# Antibody Fv variants against the CBM20 domain of Aspergillus oryzae glucoamylase

Target sequence: CQVPTTVSVTFAVKATTVYGESIKIVGSISQLGSWNPSSATALNADSYTTDNPLWTGTINLPAGQSFEYKFIRVQNGAVTWESDPNRKYTVPSTCGVKSAVQSDVWR

Starting Fv, numbered sequentially along each chain: VH: QVQLVQSGAEVKKPGASVKVSCKASGYDLEVNRHNWVRQAPGQGLEWMGWIFAVLGLTNYAQKVQGRVTMTADTSTSTAYMDLRSLRSDDTAVYYCARTSDNTIDHLMGVWGQGTTVTVSS VL: DIVMTQTPLSLSVTPGQPASISCKSSQSPPFEEFYNSLYWYLQKPGQPPQLLIYKISNRASGVPDRFSGSGSGTDFTLKISRVEAEDVGIYYCMQQNVRLRTFGQGTKVEIK

A model of the two together, with the target as the first chain:
């Protein structure tokens, strides 16, 4: 049983939005834009419903990687950050674990 | 590379059920959405729903709500669509199609070859 | 229920000439517009559909730049600046609205 070198991490955040708004994830690692909103990773609303306002995105990350992140809401180039503190995550480094879910609620 | 291979054609009688399989290769089935789309003879495309296995979510078109169950077996990398209480107007080619959740790769367009289901008395 | 109406239903085009396909939604805003997106698919003869345009105007990887999408509200357009023989098939628009995905009835493009 091998520890994968990369893990597909699905970020899922509940965030109620209106037309023209989108949600991105930004964080301390380059895959999350190194805290630069213009380099943030866009989430999609393909799973979004009125009762479950879910934004998702799947990112391949090195197993065992630790980082901080936040969600941002973007409308016409204007950026609204979620409230402090930064969220923290460590990608699993476990034999046979090739995918993971990080579930959050916008705050 | 990346492909979806579907089970073979089925002939069914009204009132029966059909379960179509869709085996994914070249990617992780669990972290992608799998849509089911059907096309009646000589007609256009009709979306039936999708499954997103890693989050345990399904979403069904209203026309088939209550008659369809979409499942996935991650150990065999296979998605399934089970349509019950078949009618003659369910006769169609049934496609599975992947929608990527990867925001870096905005492309989606991997479709299975289609499975013909014929419902006749 | 949302209906996507394509016009024309059939086109016969001389190679190298432009083509334009319209797709109109039956519902005006506001139906949960922030989740609306429009897609274009091409189904070549004997093949499953393939994605051409996502989110109104973005070309899928490998799609030539002669294809362009545009539109807003209820009115959307696919343009082919110079039709080639390989573009033959049936073009479908598809609208995503929160939990629904609805295809138009299709537009058949043929070469004269």
């Amino acid at each position: 049983c091998q520890v994968p070198t990369t893990v597909s991490v699905t970020f899922a955040v509940k965030a109620t939005t209106v037309y023209g708004e989108s949600i991105k994830i930004v964080g301390s690692i380059s895959q999350l834009g190194s805290w630069n909103p213009s380099s943030a990773t866009a989430l999609n609303a393909d799973s979004y419903t009125t009762d479950n306002p879910l934004w998702t995105g799947t990112i391949n990350l090195p197993a065992g990687q630790s980082f901080e992140y936040k969600f941002i809401r973007v409308q016409n180039g204007a950026v609204t950050w979620e409230s402090d503190p930064n969220r923290k995550y460590t990608v699993p480094s476990t034999c046979g674990v090739k995918s993971a879910v990080q579930s959050d609620v916008w705050r | 590379q990346v492909q979806l291979v579907q089970s073979g054609a089925e002939v069914k009688k009204p009132g029966a059920s059909v379960k179509v399989s869709c085996k994914a290769s070249g990617y992780d089935l669990e972290v992608n959405r799998h849509n089911w789309v059907r096309q009646a003879p000589g007609q256009g495309l009709e979306w039936m729903g999708w499954i997103f296995a890693v989050l345990g979510l399904t979403n069904y078109a209203q026309k088939v709500q209550g008659r369809v169950t979409m499942t996935a077996d991650t150990s065999t990398s296979t998605a399934y669509m089970d349509l019950r209480s078949l009618r003659s107007d369910d006769t169609a080619v049934y496609y599975c199609a992947r929608t990527s959740d990867n925001t870096i790769d905005h492309l989606m367009g991997v479709w299975g070859q289609g499975t013909t289901v014929t419902v006749s008395s | 229920d949302i209906v996507m109406t394509q016009t024309p239903l059939s086109l016969s085009v001389t190679p190298g000439q432009p083509a334009s396909i319209s797709c109109k939604s039956s519902q005006s805003p506001p139906f949960e517009e922030f989740y609306n997106s429009l897609y274009w698919y091409l189904q070549k003869p004997g093949q499953p559909p393939q994605l051409l345009i996502y989110k109104i105007s973005n070309r899928a990887s490998g799609v030539p730049d002669r294809f362009s999408g545009s539109g807003s509200g209820t009115d959307f357009t696919l343009k082919i600046s110079r039709v080639e023989a390989e573009d033959v098939g049936i073009y479908y628009c598809m609208q995503q609205n929160v939990r629904l995905r609805t295809f138009g009835q299709g537009t058949k493009v043929e070469i004269k």

All structures and binding effects here are computed predictions, not measurements.

## CDR-H3, CDR-L1 and the target's Asn44–Tyr48 loop

Trial 1 combines heavy-chain D101S with light-chain E33V+F34N and is predicted to be harmful relative to the start. In CDR-H3, Asp101 hydrogen-bonds to target Asn44, Thr56 and Thr58, whereas the shorter serine offers only a backbone bond to Asn44. Heavy-chain Arg33 also loses its salt bridge to target Asp46. New CDR-L1 bonds to target Thr17, Tyr19 and Tyr48 apparently do not compensate.

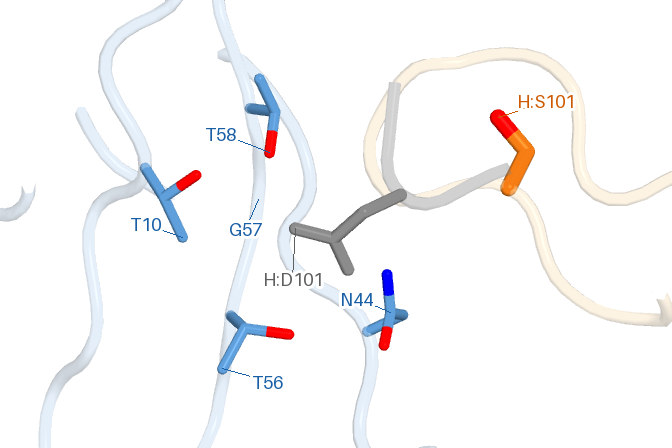
Heavy-chain D101S, with the old side chain gray, the new one orange, and target residues including Asn44, Thr56 and Thr58 blue. Throughout, dashed lines are the polar contacts of just the one model drawn; the text goes by what most predictions agree on, which may be fewer bonds.

Trial 2, heavy-chain V54I+D101Q+T103I with light-chain Y35R, has a neutral predicted effect. Heavy-chain Gln101 keeps bonds to target Thr56 and the Thr58 backbone, Ile103 packs against target Thr41, Gly57 and Ile59, and Ile54 retains valine's partners. Light-chain Arg35 gives up tyrosine's packing against target Ala45 and Tyr48. Gains and losses may cancel.

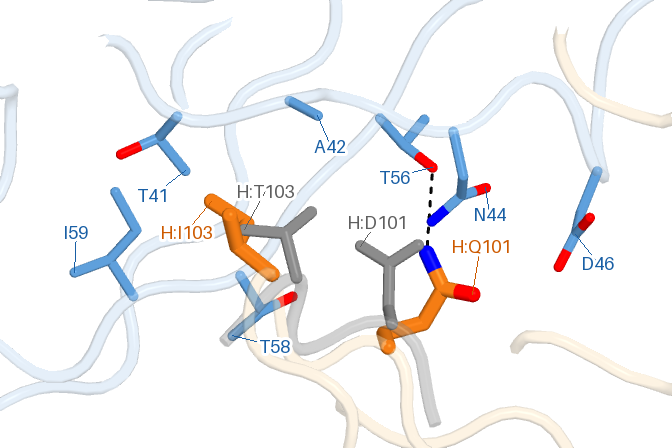
Heavy-chain D101Q+T103I with target Thr41, Thr56, Thr58 and Ile59.

With heavy-chain R33N+L57N and light-chain E33F, trial 3 is expected to give a far weaker binder. Arg33 of CDR-H1 pairs its positive charge with target Asp46 and hydrogen-bonds to target Asn44, Ser47 and Thr56. Short, neutral asparagine still reaches Ser47 and Asp46 but cannot form the salt bridge, a plausible cause. The pose shifts, and heavy-chain Glu30 and Val31 lose their contacts.

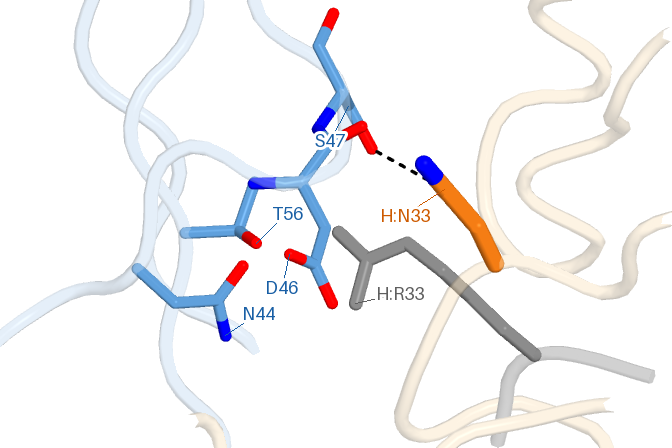
Heavy-chain R33N with target Asn44, Asp46, Ser47 and Thr56.

Trial 4 pairs heavy-chain T103V with light-chain F34Y+Y35M and is predicted to be harmless, with no gain. Heavy-chain Val103 adds packing against target Gly57 and Ile59 and a backbone bond to Thr58. Light-chain Met35 loses the tyrosine ring's contacts, although neighbouring Tyr34 takes over target Ala45.

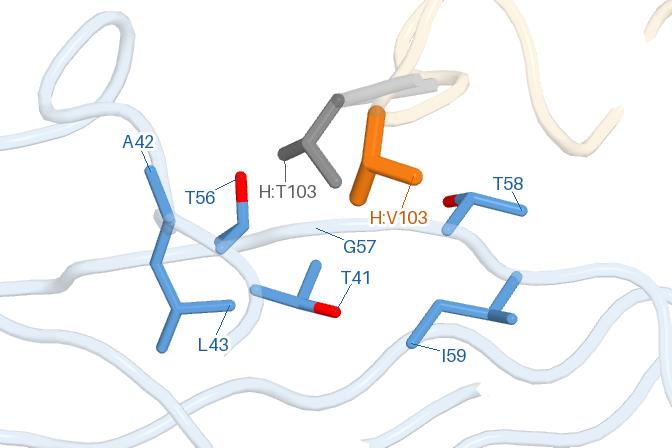
Heavy-chain T103V beside target Thr41, Gly57, Thr58 and Ile59.

For trial 5, heavy-chain R33Y+W50R+D101S with light-chain Q96H, the predicted effect is strongly negative. Heavy-chain Arg50 replaces Arg33's salt bridge to target Asp46, but Tyr33 and Ser101 both lose their bonds to target Thr56, and light-chain His96 lets go of Asp46. A nearby positive charge seems insufficient without the surrounding hydrogen bonds.

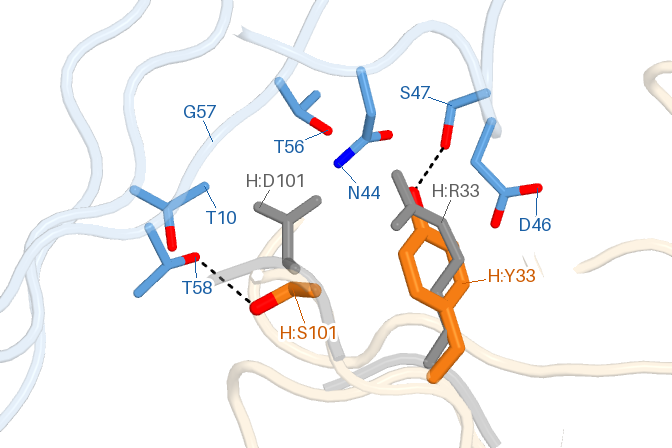
Heavy-chain R33Y+D101S with target Asn44, Asp46, Ser47 and Thr58.

Trial 6 makes heavy-chain D101Q+T103I and light-chain F34L+Q96R, and the predicted effect is probably negative. Light-chain Arg96 turns a hydrogen bond with target Asp46 into a salt bridge, while heavy-chain Arg33 loses its own, so the two arginines may compete. Heavy-chain Gln101 and Arg33 also lose their bonds to target Thr56.

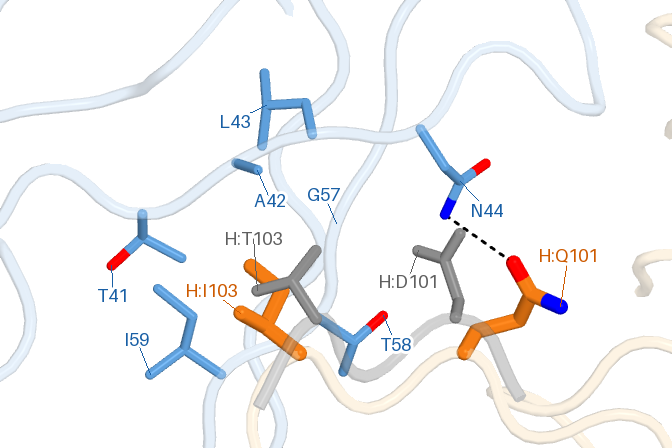
Heavy-chain D101Q+T103I with target Thr41, Asn44, Thr58 and Ile59.

Heavy-chain L55V+D101N with light-chain Y35M, trial 7, is predicted to be very harmful. In CDR-H2, Leu55 rests against target Ala12 and Val101, while the shorter valine meets target Leu54 instead. Heavy-chain Asn101 keeps most of aspartate's bonds, and Y35M is tolerated in trial 4, so the lost hydrophobic packing is a reasonable suspect, though it is not isolated. The start remains the running best.

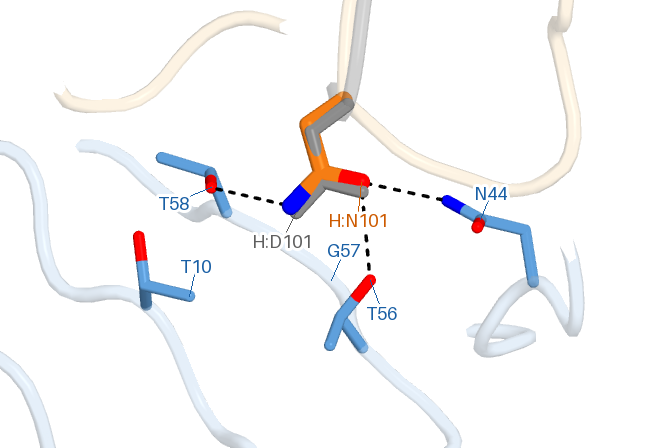
Heavy-chain D101N facing target Asn44, Thr56 and Thr58.

## The heavy-chain loops and the target's strands

Trial 8, heavy-chain D28L+D101E+T103V, is expected to give a stronger binder and becomes the running best. In CDR-H1, Leu28 packs against target Lys98, which aspartate only grazes; lysine's long hydrocarbon stem can suit a nonpolar neighbour. Yet heavy-chain Glu101 gives up aspartate's side-chain bonds and sits near the like charge of target Asp46, and Val103 has no steady contact. The contacts do not readily explain the gain.

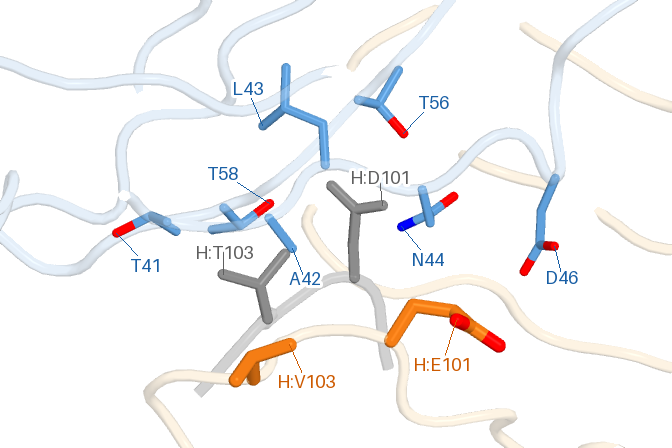
Heavy-chain D101E+T103V with target Thr41, Asn44, Asp46 and Thr58.

In trial 9, heavy-chain V54I+H106Y with light-chain F34G leaves predicted binding about the same and is not kept. Heavy-chain Ile54 covers target Thr10 and Val101 just as the similarly branched valine does. The other two positions lack steady contacts in the running best and gain nothing firm.

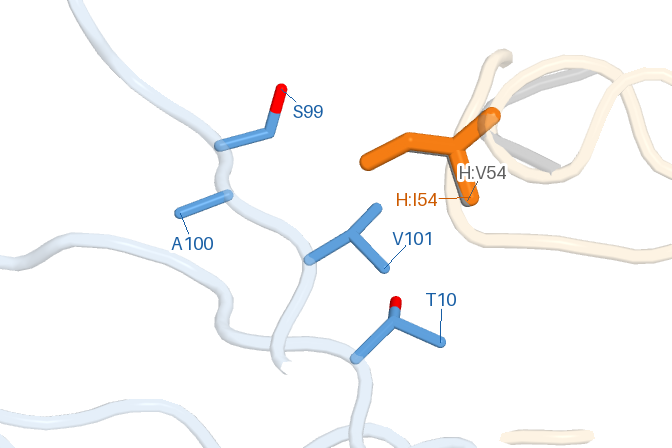
Heavy-chain V54I beside target Thr10 and Val101.

Trial 10 introduces heavy-chain E30S+V31Q+V54F+E101T, with a strongly negative predicted effect. Beforehand, heavy-chain Glu30 bonds to target Ser99, Val31 lies against target Ser8 and Thr58, and Val54 against target Thr10 and Val101. Larger residues may not fit where the valines meet these strands, but the variant cannot be placed reliably on the target, so the cause stays open.

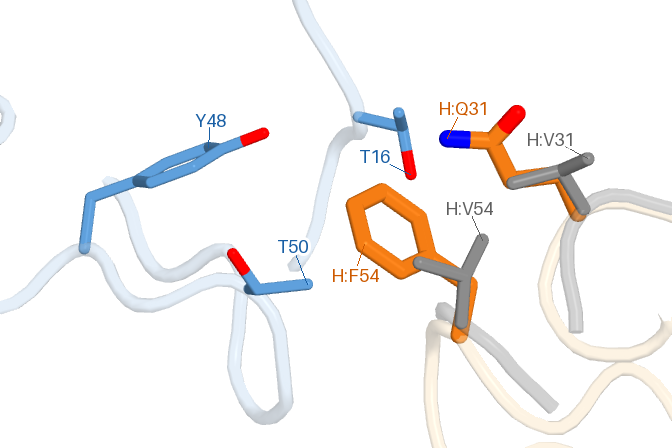
Heavy-chain V31Q+V54F with target Thr16, Tyr48 and Thr50, the old binder overlaid on the new pose.

Trial 11, heavy-chain E101N+N102Q+I104E with light-chain Y35G, is predicted to be neutral and is set aside. Heavy-chain Asn101 bonds to target Asn44, Thr56 and Thr58, and Gln102 leans on that last threonine. Perhaps offsetting this, light-chain Gly35 loses packing against target Ala45 and Trp55, and light-chain Arg101 loses a salt bridge it makes to target Asp46 in the running best.

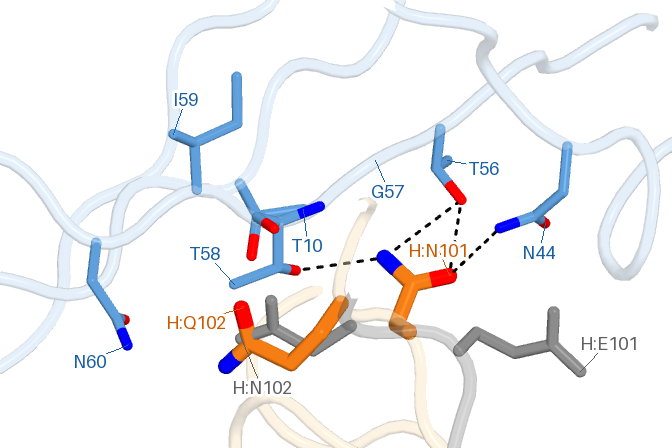
Heavy-chain E101N+N102Q with target Asn44, Thr56 and Thr58, the old binder overlaid on the new pose.

Heavy-chain E101D+V103I+L107V, trial 12, is expected to bind about as well as the running best, which stays in place. Heavy-chain Asp101 regains its bonds to target Asn44, Thr56 and Thr58, and Ile103 reaches target Thr41, Gly57 and Ile59. Again light-chain Arg101 loses its salt bridge, suggesting a trade between CDR-H3 contacts and charge pairing at target Asp46.

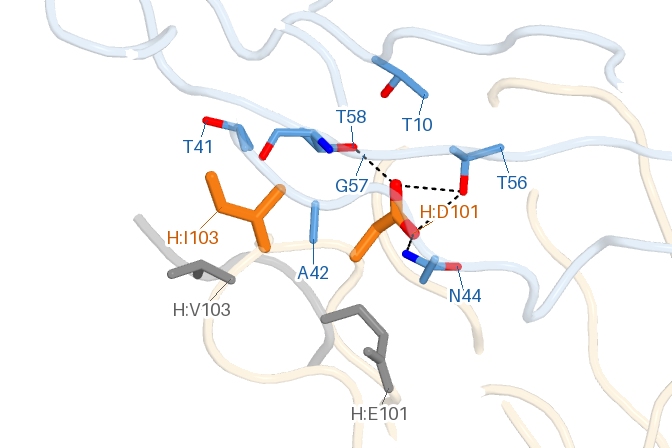
Heavy-chain E101D+V103I with target Thr41, Asn44 and Thr58, the old binder overlaid on the new pose.

## Both chains around target Asp46 and Tyr19

For trial 13, light-chain P29G+F34G+Q96K, the predicted effect is slightly positive, and all three changes carry forward. Lys96 in CDR-L3 replaces glutamine's hydrogen bond to target Asp46 with a salt bridge. The CDR-L1 glycines only brush target Tyr19 and Ala45. The charge pair is the most visible explanation, though altered loop flexibility could contribute.

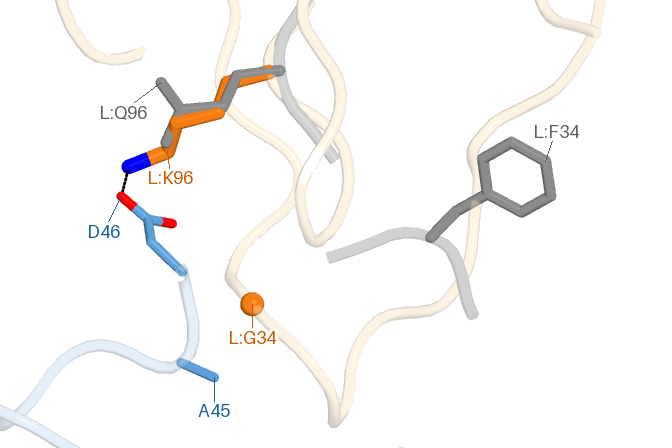
Light-chain F34G+Q96K with target Ala45 and Asp46, the old binder overlaid on the new pose.

Trial 14 combines heavy-chain L29F+V54I+L107D with light-chain P30L and is predicted to be slightly helpful, becoming the running best. Heavy-chain Phe29 makes no steady contact, Ile54 keeps the same partners, and Asp107 brings a like charge near target Asp46. Light-chain Leu30, like proline, only skims target Tyr19. The benefit may be indirect: heavy-chain Arg33 and Glu101 now bond to target Thr56, and Glu101 no longer crowds Asp46.

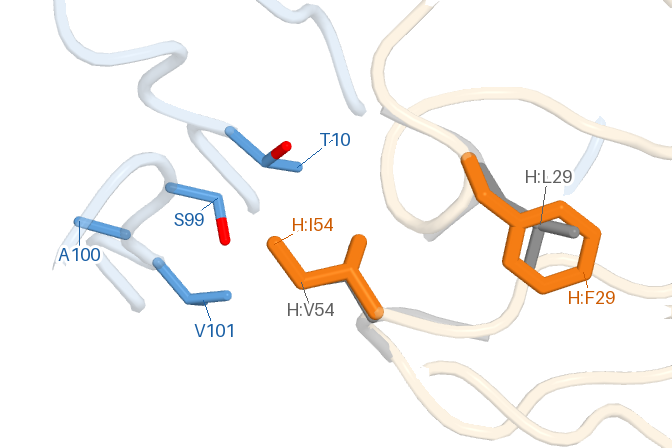
Heavy-chain L29F+V54I with target Thr10, Ser99 and Val101.

From heavy-chain R33T with light-chain L30I+R99Q, trial 15 is expected to yield a weaker binder. Heavy-chain Thr33 keeps none of arginine's links to target Asn44, Asp46, Ser47 and Thr56, presumably because it is short and uncharged. Light-chain Ile30 and Gln99 gain hydrogen bonds with target Tyr19 and Tyr48 respectively, apparently too little to make up the loss.

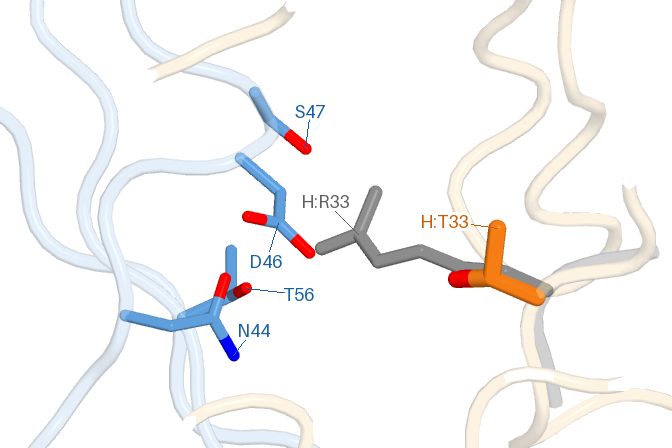
Heavy-chain R33T with target Asn44, Asp46, Ser47 and Thr56.

Trial 16, heavy-chain E101Q with light-chain E33D+G34Y+K96Q, is predicted to be harmful. Light-chain Gln96 reduces the salt bridge with target Asp46 to a hydrogen bond, and heavy-chain Gln101 switches from target Thr56 to Asn44, which heavy-chain Arg33 releases. Light-chain Tyr34 adds packing against target Ser22 and Trp55. The result fits a role for light-chain Lys96, but position 34 changes alongside it both here and in trial 13.

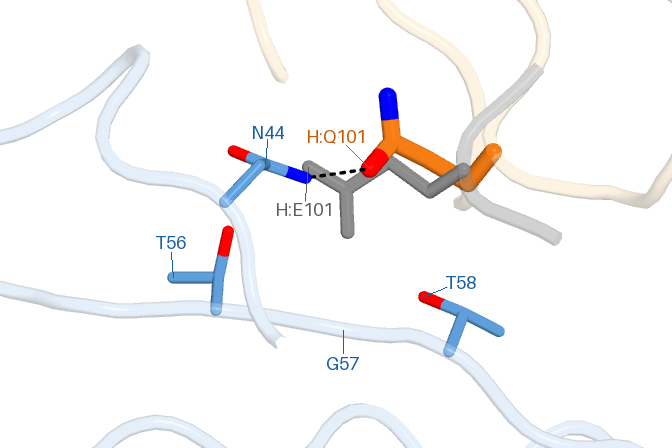
Heavy-chain E101Q with target Asn44, Thr56 and Thr58.

## The whole interface

The best design overall comes from trial 14 and is expected to be a far stronger binder than the start, with a confidently modelled interface. It carries heavy-chain D28L+L29F+V54I+D101E+T103V+L107D and light-chain P29G+P30L+F34G+Q96K.

Final Fv: VH: QVQLVQSGAEVKKPGASVKVSCKASGYLFEVNRHNWVRQAPGQGLEWMGWIFAILGLTNYAQKVQGRVTMTADTSTSTAYMDLRSLRSDDTAVYYCARTSENVIDHDMGVWGQGTTVTVSS VL: DIVMTQTPLSLSVTPGQPASISCKSSQSGLFEEGYNSLYWYLQKPGQPPQLLIYKISNRASGVPDRFSGSGSGTDFTLKISRVEAEDVGIYYCMQKNVRLRTFGQGTKVEIK

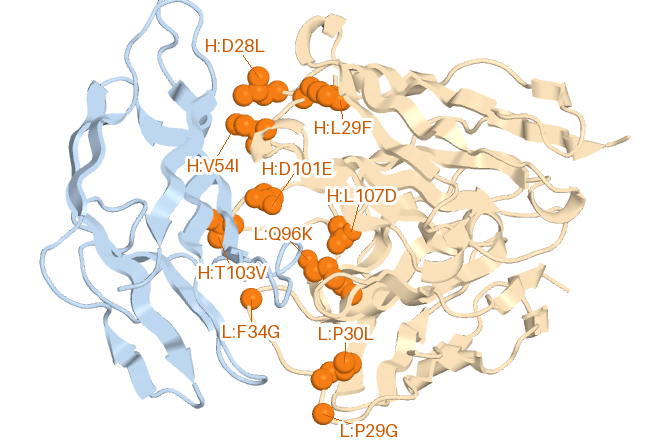
The final complex, with the target pale blue, the binder pale orange and side chains that differ from the start as orange spheres.

The predictions favor positive charge around target Asp46, although no trial isolates a single change. Heavy-chain Arg33 appears central, pairing with that aspartate while bonding to target Asn44, Ser47 and Thr56. Light-chain Lys96 and Arg101 add salt bridges, and heavy-chain Trp50 packs alongside.

Toward the target's strands, they favor aliphatic heavy-chain residues: Leu28 against target Lys98, Val31 against target Ser8 and Thr58, and valine or isoleucine at 54 with Leu55 against target Thr10 and Val101. Heavy-chain Glu30 supplies a hydrogen bond to target Ser99. Heavy-chain position 101 suits a polar side chain able to reach target Thr56, with glutamate, aspartate and asparagine all appearing in comparable designs. Heavy-chain position 103 and CDR-L1 seem more permissive.

The predictions argue against replacing heavy-chain Arg33, since every variant lacking it fares worse. Serine at heavy-chain 101, a shorter residue at 55 and bulkier ones at 31 and 54 together also appear only in designs expected to bind more weakly. Extra contacts near target Tyr19 seem a poor exchange for the network around Asp46.